Engineer: The target is dephospho-CoA kinase from Acidobacteriota bacterium, and the binder is a nanobody (VHH). Both chains are numbered sequentially.

Target sequence: MLRVGLTGGIATGKSTVGALFVELGCHLIDSDRITHDLLAPDQAVHAAVVKEFGNRILAADGTIDRRILGDIVFKEDPQARARLNSLVHPAVIQRQQKWLREIEAHDPQGIAIVDAALMIEVGTYKNYDRVIVVTCSPEIQKERLRARSALPEDQIEARVHSQMPMEEKVKYADFVIDTSGSLPTTRAQVRHVYEQLRAATPLN

Starting nanobody, the first template: QVQLVESGGGLVRTGGSLRLSCAASGSISSIFFAKWYRQAPGLQREWIATITSSGSVYYASSVEGRFTGSRENEETVYLYLNNLEPEDTAVYYCEVNLIGGRRHYWGQGTQVTVSS

This is the structural model for those sequences.
Amino acid sequence: MLRVGLTGGIATGKSTVGALFVELGCHLIDSDRITHDLLAPDQAVHAAVVKEFGNRILAADGTIDRRILGDIVFKEDPQARARLNSLVHPAVIQRQQKWLREIEAHDPQGIAIVDAALMIEVGTYKNYDRVIVVTCSPEIQKERLRARSALPEDQIEARVHSQMPMEEKVKYADFVIDTSGSLPTTRAQVRHVYEQLRAATPLN
Amino acid sequence: QVQLVESGGGLVRTGGSLRLSCAASGSISSIFFAKWYRQAPGLQREWIATITSSGSVYYASSVEGRFTGSRENEETVYLYLNNLEPEDTAVYYCEVNLIGGRRHYWGQGTQVTVSS
């Protein structure tokens, strides 16, 4: 089984690229979905996060209020992000590894894609056979953010700059997919990368 | 057969300029994306630029503002080296991903020497 990391900057079209790989028969797991599930009220990680940041982060139904937690980790306390990551990250990796073992057992000749925005930043890219970085021009990235949100320009800039520079991500890429063009152009790129991933997959 | 040839290196004085070329030819020759690297004697290979399928270019901080990458056509990419310094002395390599290829392809390198 080939293990593939899929990463990219905010609003670069990473989810579109991921969906196109699934259409071709790849298996995909979304690390943001794993994180969301780990923060559910019945999860051990939820209890640990509440203990660390206090009950103020809870909504009335016992779920974590993502806005309140976001204010703490992005605005109030620069070290809070590192503390949150240390509570969540080991469990995310454990879920990803379990999923990879399950896919390998059922499809040993398959291609398994882990979709994670912070793969380069946290160093987990080293665990994959191949790394795909999704890019687009900065102008298009900002346009896509404006279209999806009512944020003022300075907050759009802040969100783009809160991540590792695209140059640093591209440095580690085995493949670069550029979504600056049309959807058919993106689809052609995904197909070319997929064909090369198939050629790298061990055969029985 | 696939061939990948770097050219355009040479000896220049400090502050000089060169244009490096990376050209694919053979049974498959259409470049999907390309990367430029350099390697100085006794040092590890350094990534310096990536040229995407759309022609967008990403640069290492060490060369940003001095080097410019571009795509000439489907088979050829350039790296323009401006305001060269002795520390830029290295063998320059391109690595390409080709449409229809099964791997990344490397050229043999082209020497750039910058004299003081």

Every structure and binding outcome discussed here is computed by a prediction model; none is a laboratory measurement.

Engineer: Start in CDR1. Verdict on p.Phe33Tyr?

Analyst: Detrimental, and by a large margin in the prediction. In the template, the binder's Phe33 lies against the target's Phe175, a strand residue. With Tyr33 the model cannot place the complex reliably, so no replacement contacts can be read. The swap keeps the ring and adds a hydroxyl, so a likely reason is that this greasy contact has no good use for an extra polar group. The template stays as it is.

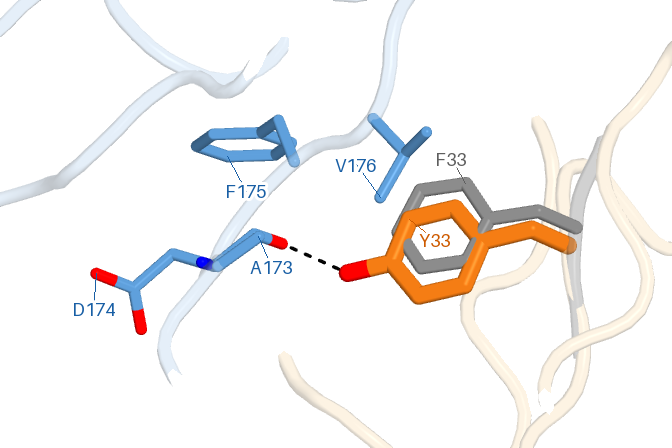
Close-up of p.Phe33Tyr, with the old side chain in gray, the new one in orange and the target's Ala173, Asp174, Phe175 and Val176 in blue. Each close-up shows one of several predicted models, with close polar atoms joined by dashes; the description keeps to bonds found in a majority of the models.

Engineer: Now CDR3. Tell me if p.Gly101Thr compromises binding.

Analyst: Yes, the model expects binding to be badly compromised. Gly101 has only a marginal contact with the target's Gln196, on a helix, so there is little interaction to lose. The mutant nonetheless has no dependable predicted placement. Threonine brings bulk and a stiffer backbone where glycine has no side chain at all, and the loop may not accommodate that. This is an inference, since the contacts themselves don't explain the drop. Gly101 remains in the template.

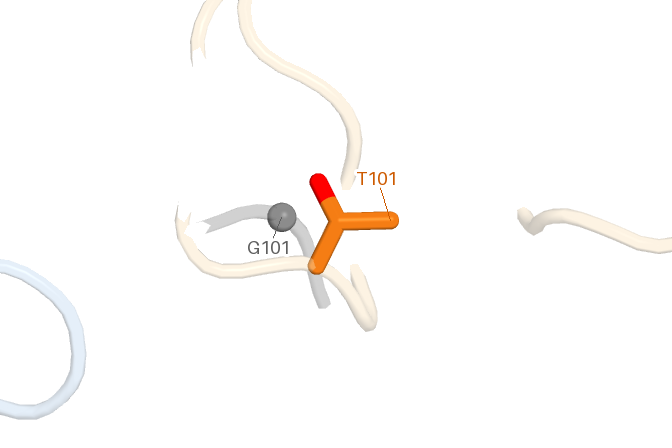
Close-up of p.Gly101Thr, with no target residue close enough to be drawn.

Engineer: Same loop. Tag the p.Asn97Tyr variant with one of: better, worse, tie.

Analyst: Worse, and far worse by prediction. The template's Asn97 hydrogen-bonds to the target's Gln196, a polar pairing between two amide side chains. Tyr97 leaves the model without a trustworthy arrangement, so its own contacts are unknown. Tyrosine can still hydrogen-bond, but it is much larger than asparagine, and size is the plausible problem. Asn97 stays.

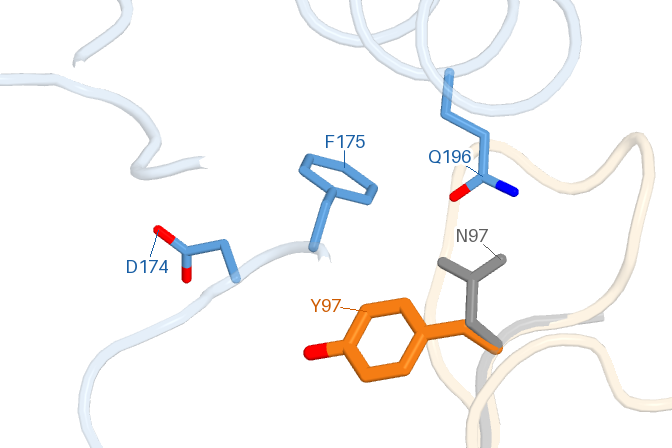
Close-up of p.Asn97Tyr laid onto the earlier design's pose, with the target's Asp174, Phe175 and Gln196.

Engineer: True or false: relative to the template, p.Tyr58Asp in CDR2 would favor binding to the target.

Analyst: False; it is predicted to disfavor binding strongly. Tyr58 covers a broad patch of the target: Thr135, Met166, Glu167 and Val170. Asp58 gives no reliable pose. The swap trades a large aromatic ring for a short, negatively charged group near the target's own negative Glu167, so lost surface and charge repulsion probably both count against it. The template keeps Tyr58.

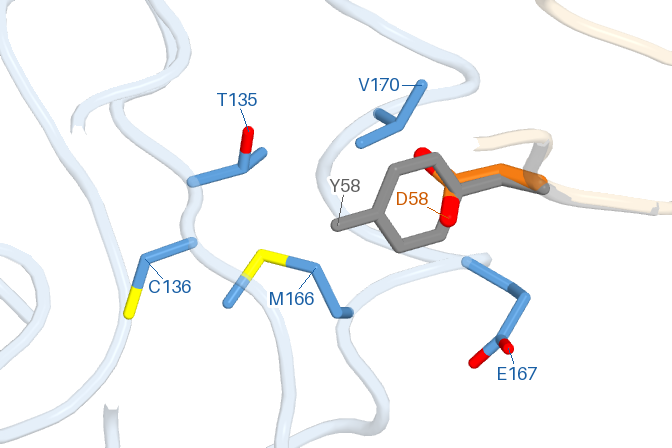
Close-up of p.Tyr58Asp laid onto the earlier design's pose, with the target's Thr135, Cys136, Met166, Glu167 and Val170.

Engineer: With p.Ile99Pro, in CDR3, is binding to the target tightened or loosened?

Analyst: Loosened, by the look of it, and the predicted loss is large. Ile99 rests against the target's His192, on a helix. Once proline is there, the model finds no position it can trust. Proline is still nonpolar, but it is smaller than isoleucine and restricts the backbone, so either the lost bulk or the altered loop could be responsible. Ile99 is retained.

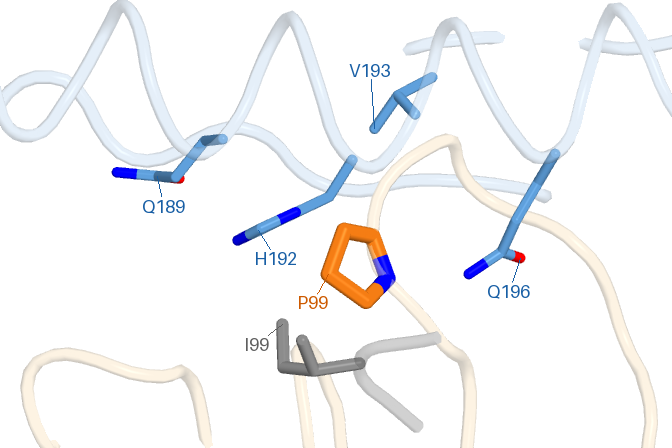
Close-up of p.Ile99Pro laid onto the earlier design's pose, with the target's Gln189, His192, Val193 and Gln196.

Engineer: Back to CDR1. Verdict on p.Phe32Thr?

Analyst: Detrimental, again with a large predicted drop. In the template, Phe32 sits on the target's Gln189 and Val193, neighbors on one helix. The threonine mutant has no confident placement. Threonine is small and partly polar, so it probably cannot cover the surface that the aromatic ring does. Phe32 stays in place.

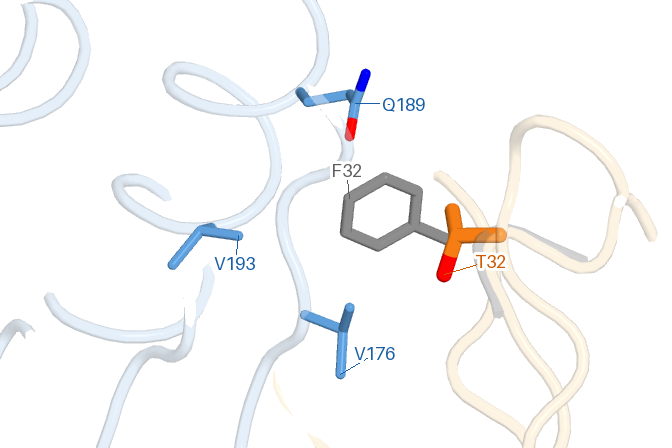
Close-up of p.Phe32Thr laid onto the earlier design's pose, with the target's Val176, Gln189 and Val193.

Engineer: Return to position 99. Tell me if p.Ile99Glu compromises binding.

Analyst: Yes, binding is severely compromised in the prediction. The template's isoleucine offers the target's His192 a greasy surface; glutamate replaces it with a charged, flexible chain, and the model loses its grip on the complex. The likely cost is losing the nonpolar contact, and any attraction between the negative charge and the histidine evidently doesn't rescue it. The template is unchanged.

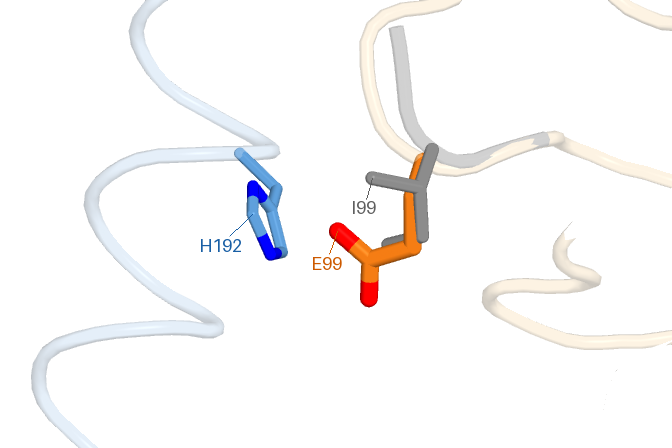
Close-up of p.Ile99Glu laid onto the earlier design's pose, with the target's His192.

Engineer: Position 32 again, this time keeping an aromatic ring. Tag the p.Phe32Tyr variant with one of: better, worse, tie.

Analyst: Worse by prediction, though the drop is plain rather than large. Here the pose can be read. Tyr32 still covers the target's Gln189 and Val193, reaches His192 too, and hydrogen-bonds to Gln189 and to the backbone of Val176. Elsewhere, the binder's Thr52 loses its hydrogen bond to the target's Asp178. That loss may contribute, but the contact list alone doesn't settle why a mutant with more local contacts ranks lower. Phe32 is kept.

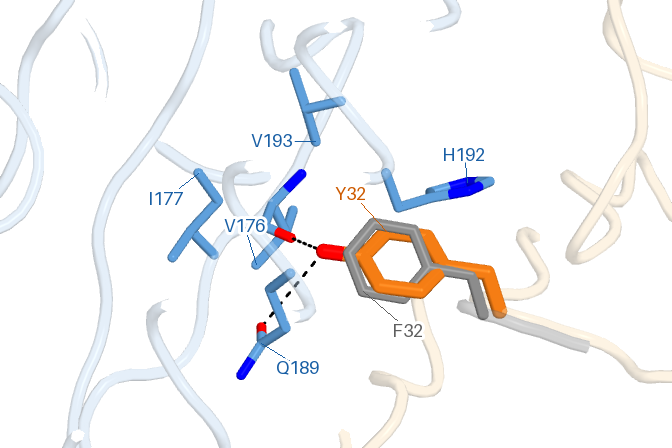
Close-up of p.Phe32Tyr, with the target's Val176, Ile177, Gln189, His192 and Val193.

Engineer: To the end of CDR3. True or false: relative to the template, p.Arg103Gly would favor binding to the target.

Analyst: True; the model predicts a plain improvement. Arg103 has no lasting contact with the target, and Gly103 only grazes Gln196. The gain therefore can't be credited to a new interaction. One plausible reading is that removing a long, charged side chain that earns nothing here relieves the loop of a burden. The swap is carried forward, so the template now contains Gly103.

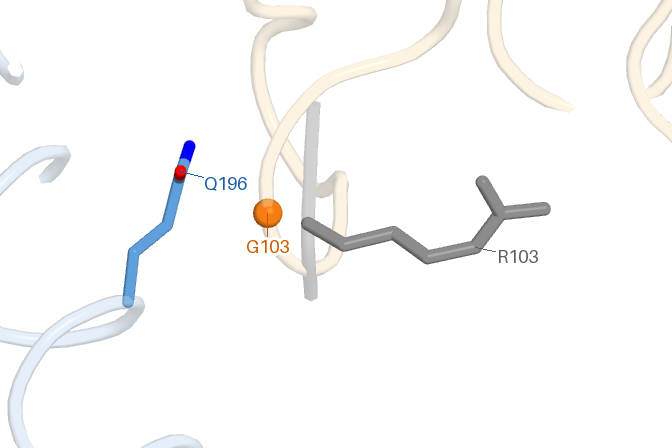
Close-up of p.Arg103Gly, with the target's Gln196.

Engineer: On that new template, with p.Phe33Arg, is binding to the target tightened or loosened?

Analyst: Loosened, by the look of it, and heavily so in the prediction. Phe33 now touches the target's Val176 as well as Phe175, both nonpolar strand residues. Arg33 leaves no pose worth reading. A positive charge is a poor match for that greasy pair, which is the probable reason. Phe33 stays.

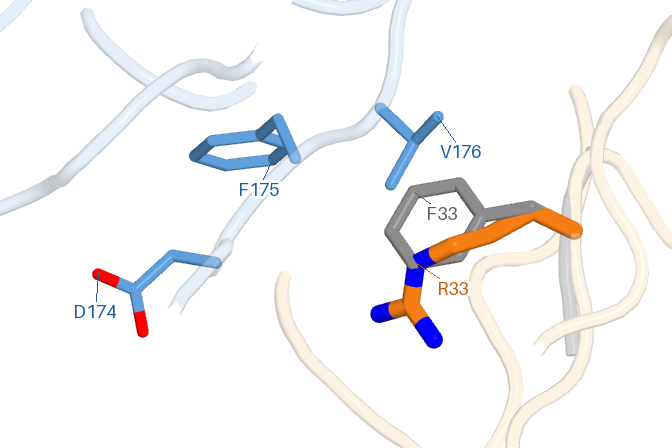
Close-up of p.Phe33Arg laid onto the earlier design's pose, with the target's Asp174, Phe175 and Val176.

Engineer: Two residues along. Verdict on p.Lys35Gly?

Analyst: Detrimental, with a large predicted loss. The side chain of Lys35 hydrogen-bonds to the backbone of the target's Ala173, in a loop. Glycine has no side chain with which to make that bond, and the mutant no longer settles into a dependable pose. Losing this anchor is the simplest explanation. The template keeps Lys35.

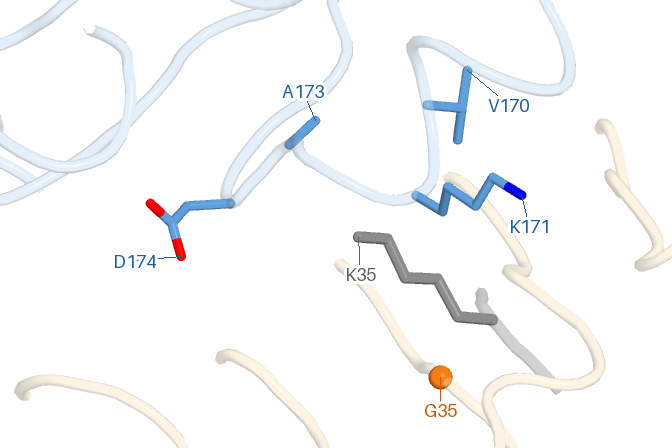
Close-up of p.Lys35Gly, with the target's Val170, Lys171, Ala173 and Asp174.

Engineer: Position 99 once more. Tell me if p.Ile99Thr compromises binding.

Analyst: Yes, and the predicted damage is large, even though the complex can still be modeled. Thr99 continues to touch the target's His192, and its backbone gains a hydrogen bond to the same residue. On contacts alone, that looks no poorer. Threonine is smaller and more polar than isoleucine, so the missing greasy bulk may be what matters, but the contacts don't prove it. Ile99 remains.

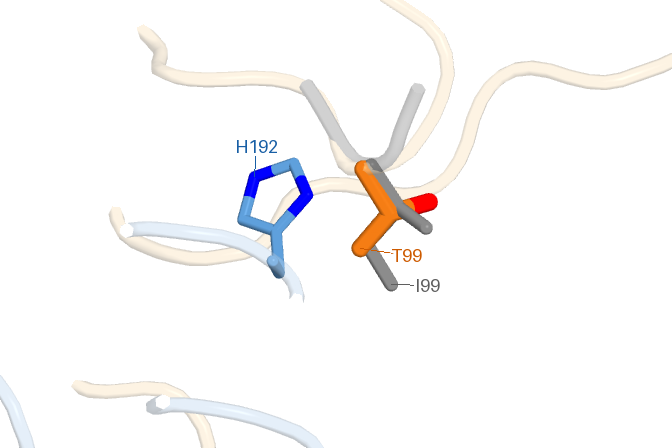
Close-up of p.Ile99Thr, with the target's His192.

Engineer: Over to CDR2. Tag the p.Ser54Leu variant with one of: better, worse, tie.

Analyst: Better, a plain gain by prediction. Ser54 hydrogen-bonds to the target's Asp178. Leu54 gives up that bond but lies against Asp178, Ser180 and Thr185. Elsewhere, the binder's Phe32 picks up contact with the target's His192, and Asn97 gains a hydrogen bond to it. The larger side chain probably pays by covering more surface, though the distant gains may help too. The swap is adopted, and the template now carries Leu54 and Gly103.

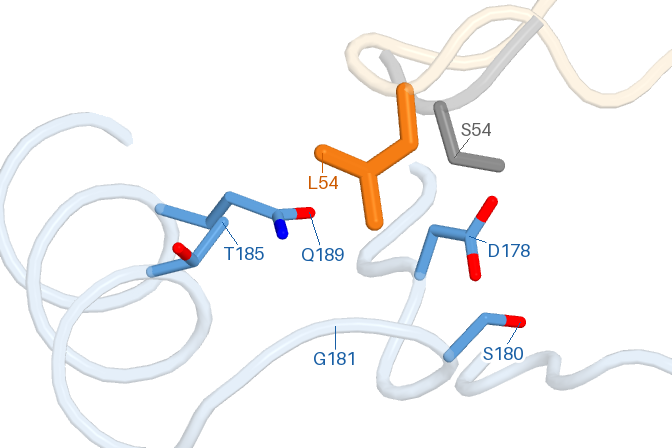
Close-up of p.Ser54Leu, with the target's Asp178, Ser180, Gly181, Thr185 and Gln189.

Engineer: In CDR3, true or false: relative to the template, p.Gly100Arg would favor binding to the target.

Analyst: False; it is predicted to disfavor binding by a wide margin. Gly100 only brushes the target's His192, and Arg100 finds no stable partner of its own. Meanwhile the binder's Arg102 loses its contact with the target's Ala199. A long, charged side chain in place of glycine may well disturb the loop around it. Gly100 stays.

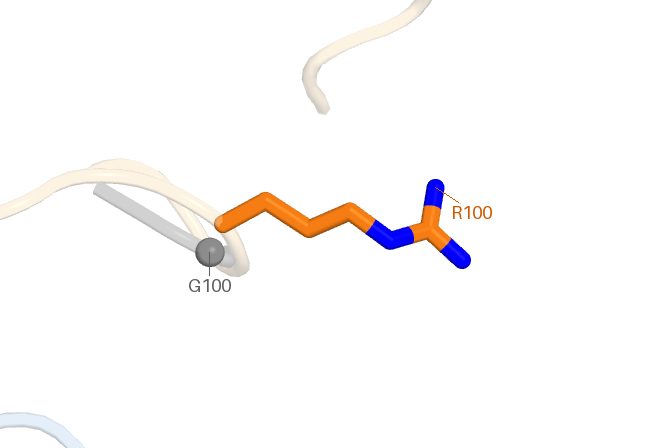
Close-up of p.Gly100Arg, with no target residue close enough to be drawn.

Engineer: Position 58 again, with a nonpolar replacement. With p.Tyr58Leu, is binding to the target tightened or loosened?

Analyst: Seemingly neither; the model ranks it about level with the template. Leu58 still covers the target's Met166, Glu167 and Val170 but lets go of Thr135. Around it, the binder's Lys35 gains a hydrogen bond to the backbone of the target's Val170 and Trp47 moves against that residue, while Thr50 loses its contact there. Leucine's greasy bulk seems to stand in for most of the ring, with the neighboring changes perhaps balancing the rest. A tie isn't adopted, so Tyr58 remains.

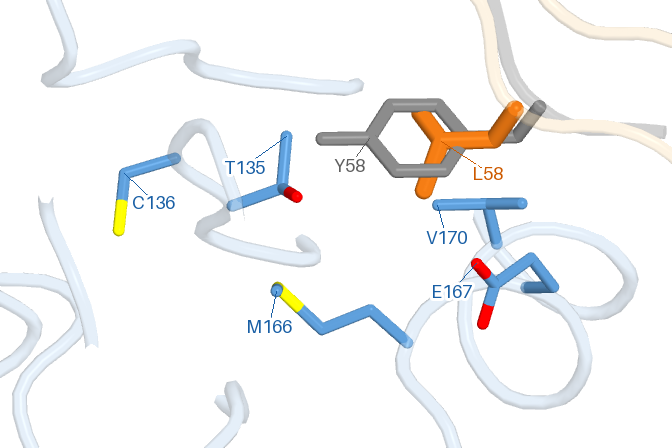
Close-up of p.Tyr58Leu, with the target's Thr135, Cys136, Met166, Glu167 and Val170.

Engineer: Lysine 35 again. Verdict on p.Lys35Trp?

Analyst: Detrimental, with another large predicted drop. The template's lysine still hydrogen-bonds to the backbone of the target's Ala173. The tryptophan mutant yields no reliable pose, so nothing shows that bond being replaced. Tryptophan is bulky, rigid and uncharged where lysine is slim and flexible, which probably makes it a poor fit. Lys35 is kept.

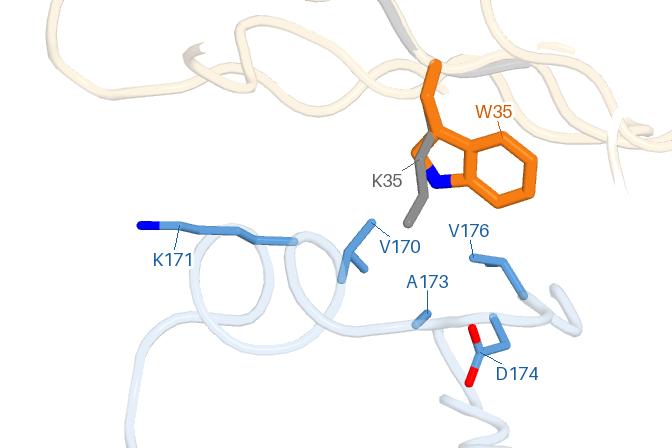
Close-up of p.Lys35Trp laid onto the earlier design's pose, with the target's Val170, Lys171, Ala173, Asp174 and Val176.

Engineer: In CDR2, tell me if p.Ser56Asn compromises binding.

Analyst: It doesn't; the model expects it to strengthen binding, by a plain step. Ser56 hydrogen-bonds to the target's Asp178. Asn56 keeps that bond and adds one to Ser180. The binder's Tyr58 also gains hydrogen bonds to the target's Thr135 and to the backbone of Cys136. Asparagine's longer polar side chain likely suits this polar spot better. The swap is carried forward, joining Leu54 and Gly103 in the template.

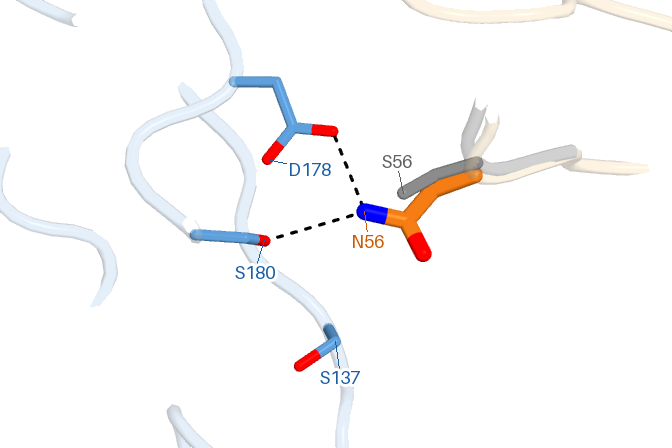
Close-up of p.Ser56Asn, with the target's Ser137, Asp178 and Ser180.

Engineer: Position 32 with an aliphatic side chain: tag the p.Phe32Ile variant with one of: better, worse, tie.

Analyst: Worse, and far worse by prediction. The template's Phe32 touches the target's Gln189, His192 and Val193; Ile32 holds on to His192 alone. Isoleucine is nonpolar, but it lacks the breadth of an aromatic ring, which plausibly explains the lost coverage. Phe32 stays.

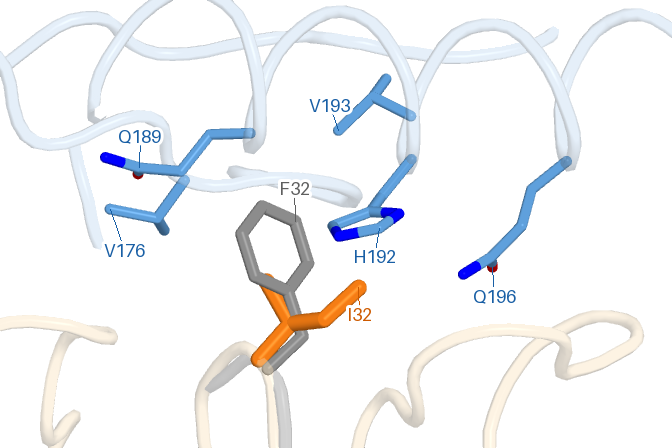
Close-up of p.Phe32Ile, with the target's Val176, Gln189, His192, Val193 and Gln196.

Engineer: Which design stands at the end?

Analyst: The template with p.Arg103Gly, p.Ser54Leu and p.Ser56Asn is the overall best, and it is predicted to bind far better than the starting nanobody.

Final nanobody: QVQLVESGGGLVRTGGSLRLSCAASGSISSIFFAKWYRQAPGLQREWIATITSLGNVYYASSVEGRFTGSRENEETVYLYLNNLEPEDTAVYYCEVNLIGGRGHYWGQGTQVTVSS

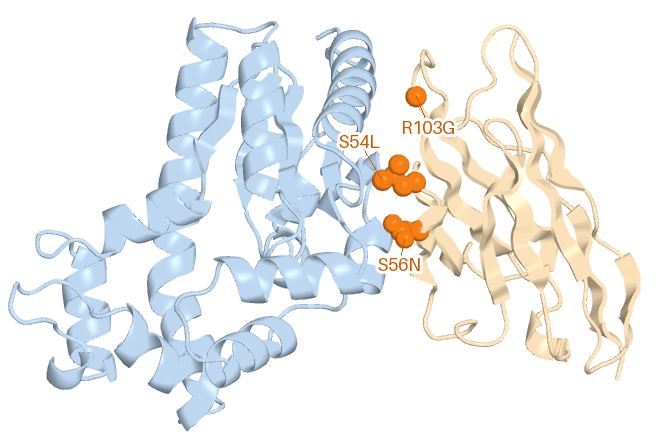
The whole final complex, with the target in pale blue, the binder in pale orange and the side chains that differ from the start as orange spheres.

Engineer: What does this target want from a binder?

Analyst: The predictions favor a greasy core with polar contacts around it. In CDR1, the binder's Phe32 should stay a plain aromatic: tyrosine costs something, while threonine and isoleucine cost far more. Phe33, facing the target's Phe175 and Val176, tolerates neither an added hydroxyl nor a positive charge. Lys35 should remain, since its side chain reaches the backbone of Ala173 and neither glycine nor tryptophan serves there.

In CDR2, position 58 needs nonpolar bulk over the target's Met166, Glu167 and Val170. Tyrosine and leucine rank about level, although that comparison predates Asn56, which comes with new Tyr58 hydrogen bonds. A negative charge there is best avoided. Near the target's Asp178 and Ser180, the model prefers leucine to serine at position 54 and asparagine to serine at position 56.

In CDR3, Ile99 should keep its full aliphatic bulk against His192; proline, glutamate and threonine all fall far short. Asn97 suits Gln196 better than tyrosine does. Glycine is favored at 100 and 101 over the larger residues tried, and at 103 over arginine, though contacts explain these loop preferences poorly.

Other binder residues, such as Thr52, Ser53 and His104, also make predicted contacts, but no swap tests them directly, so their importance remains open.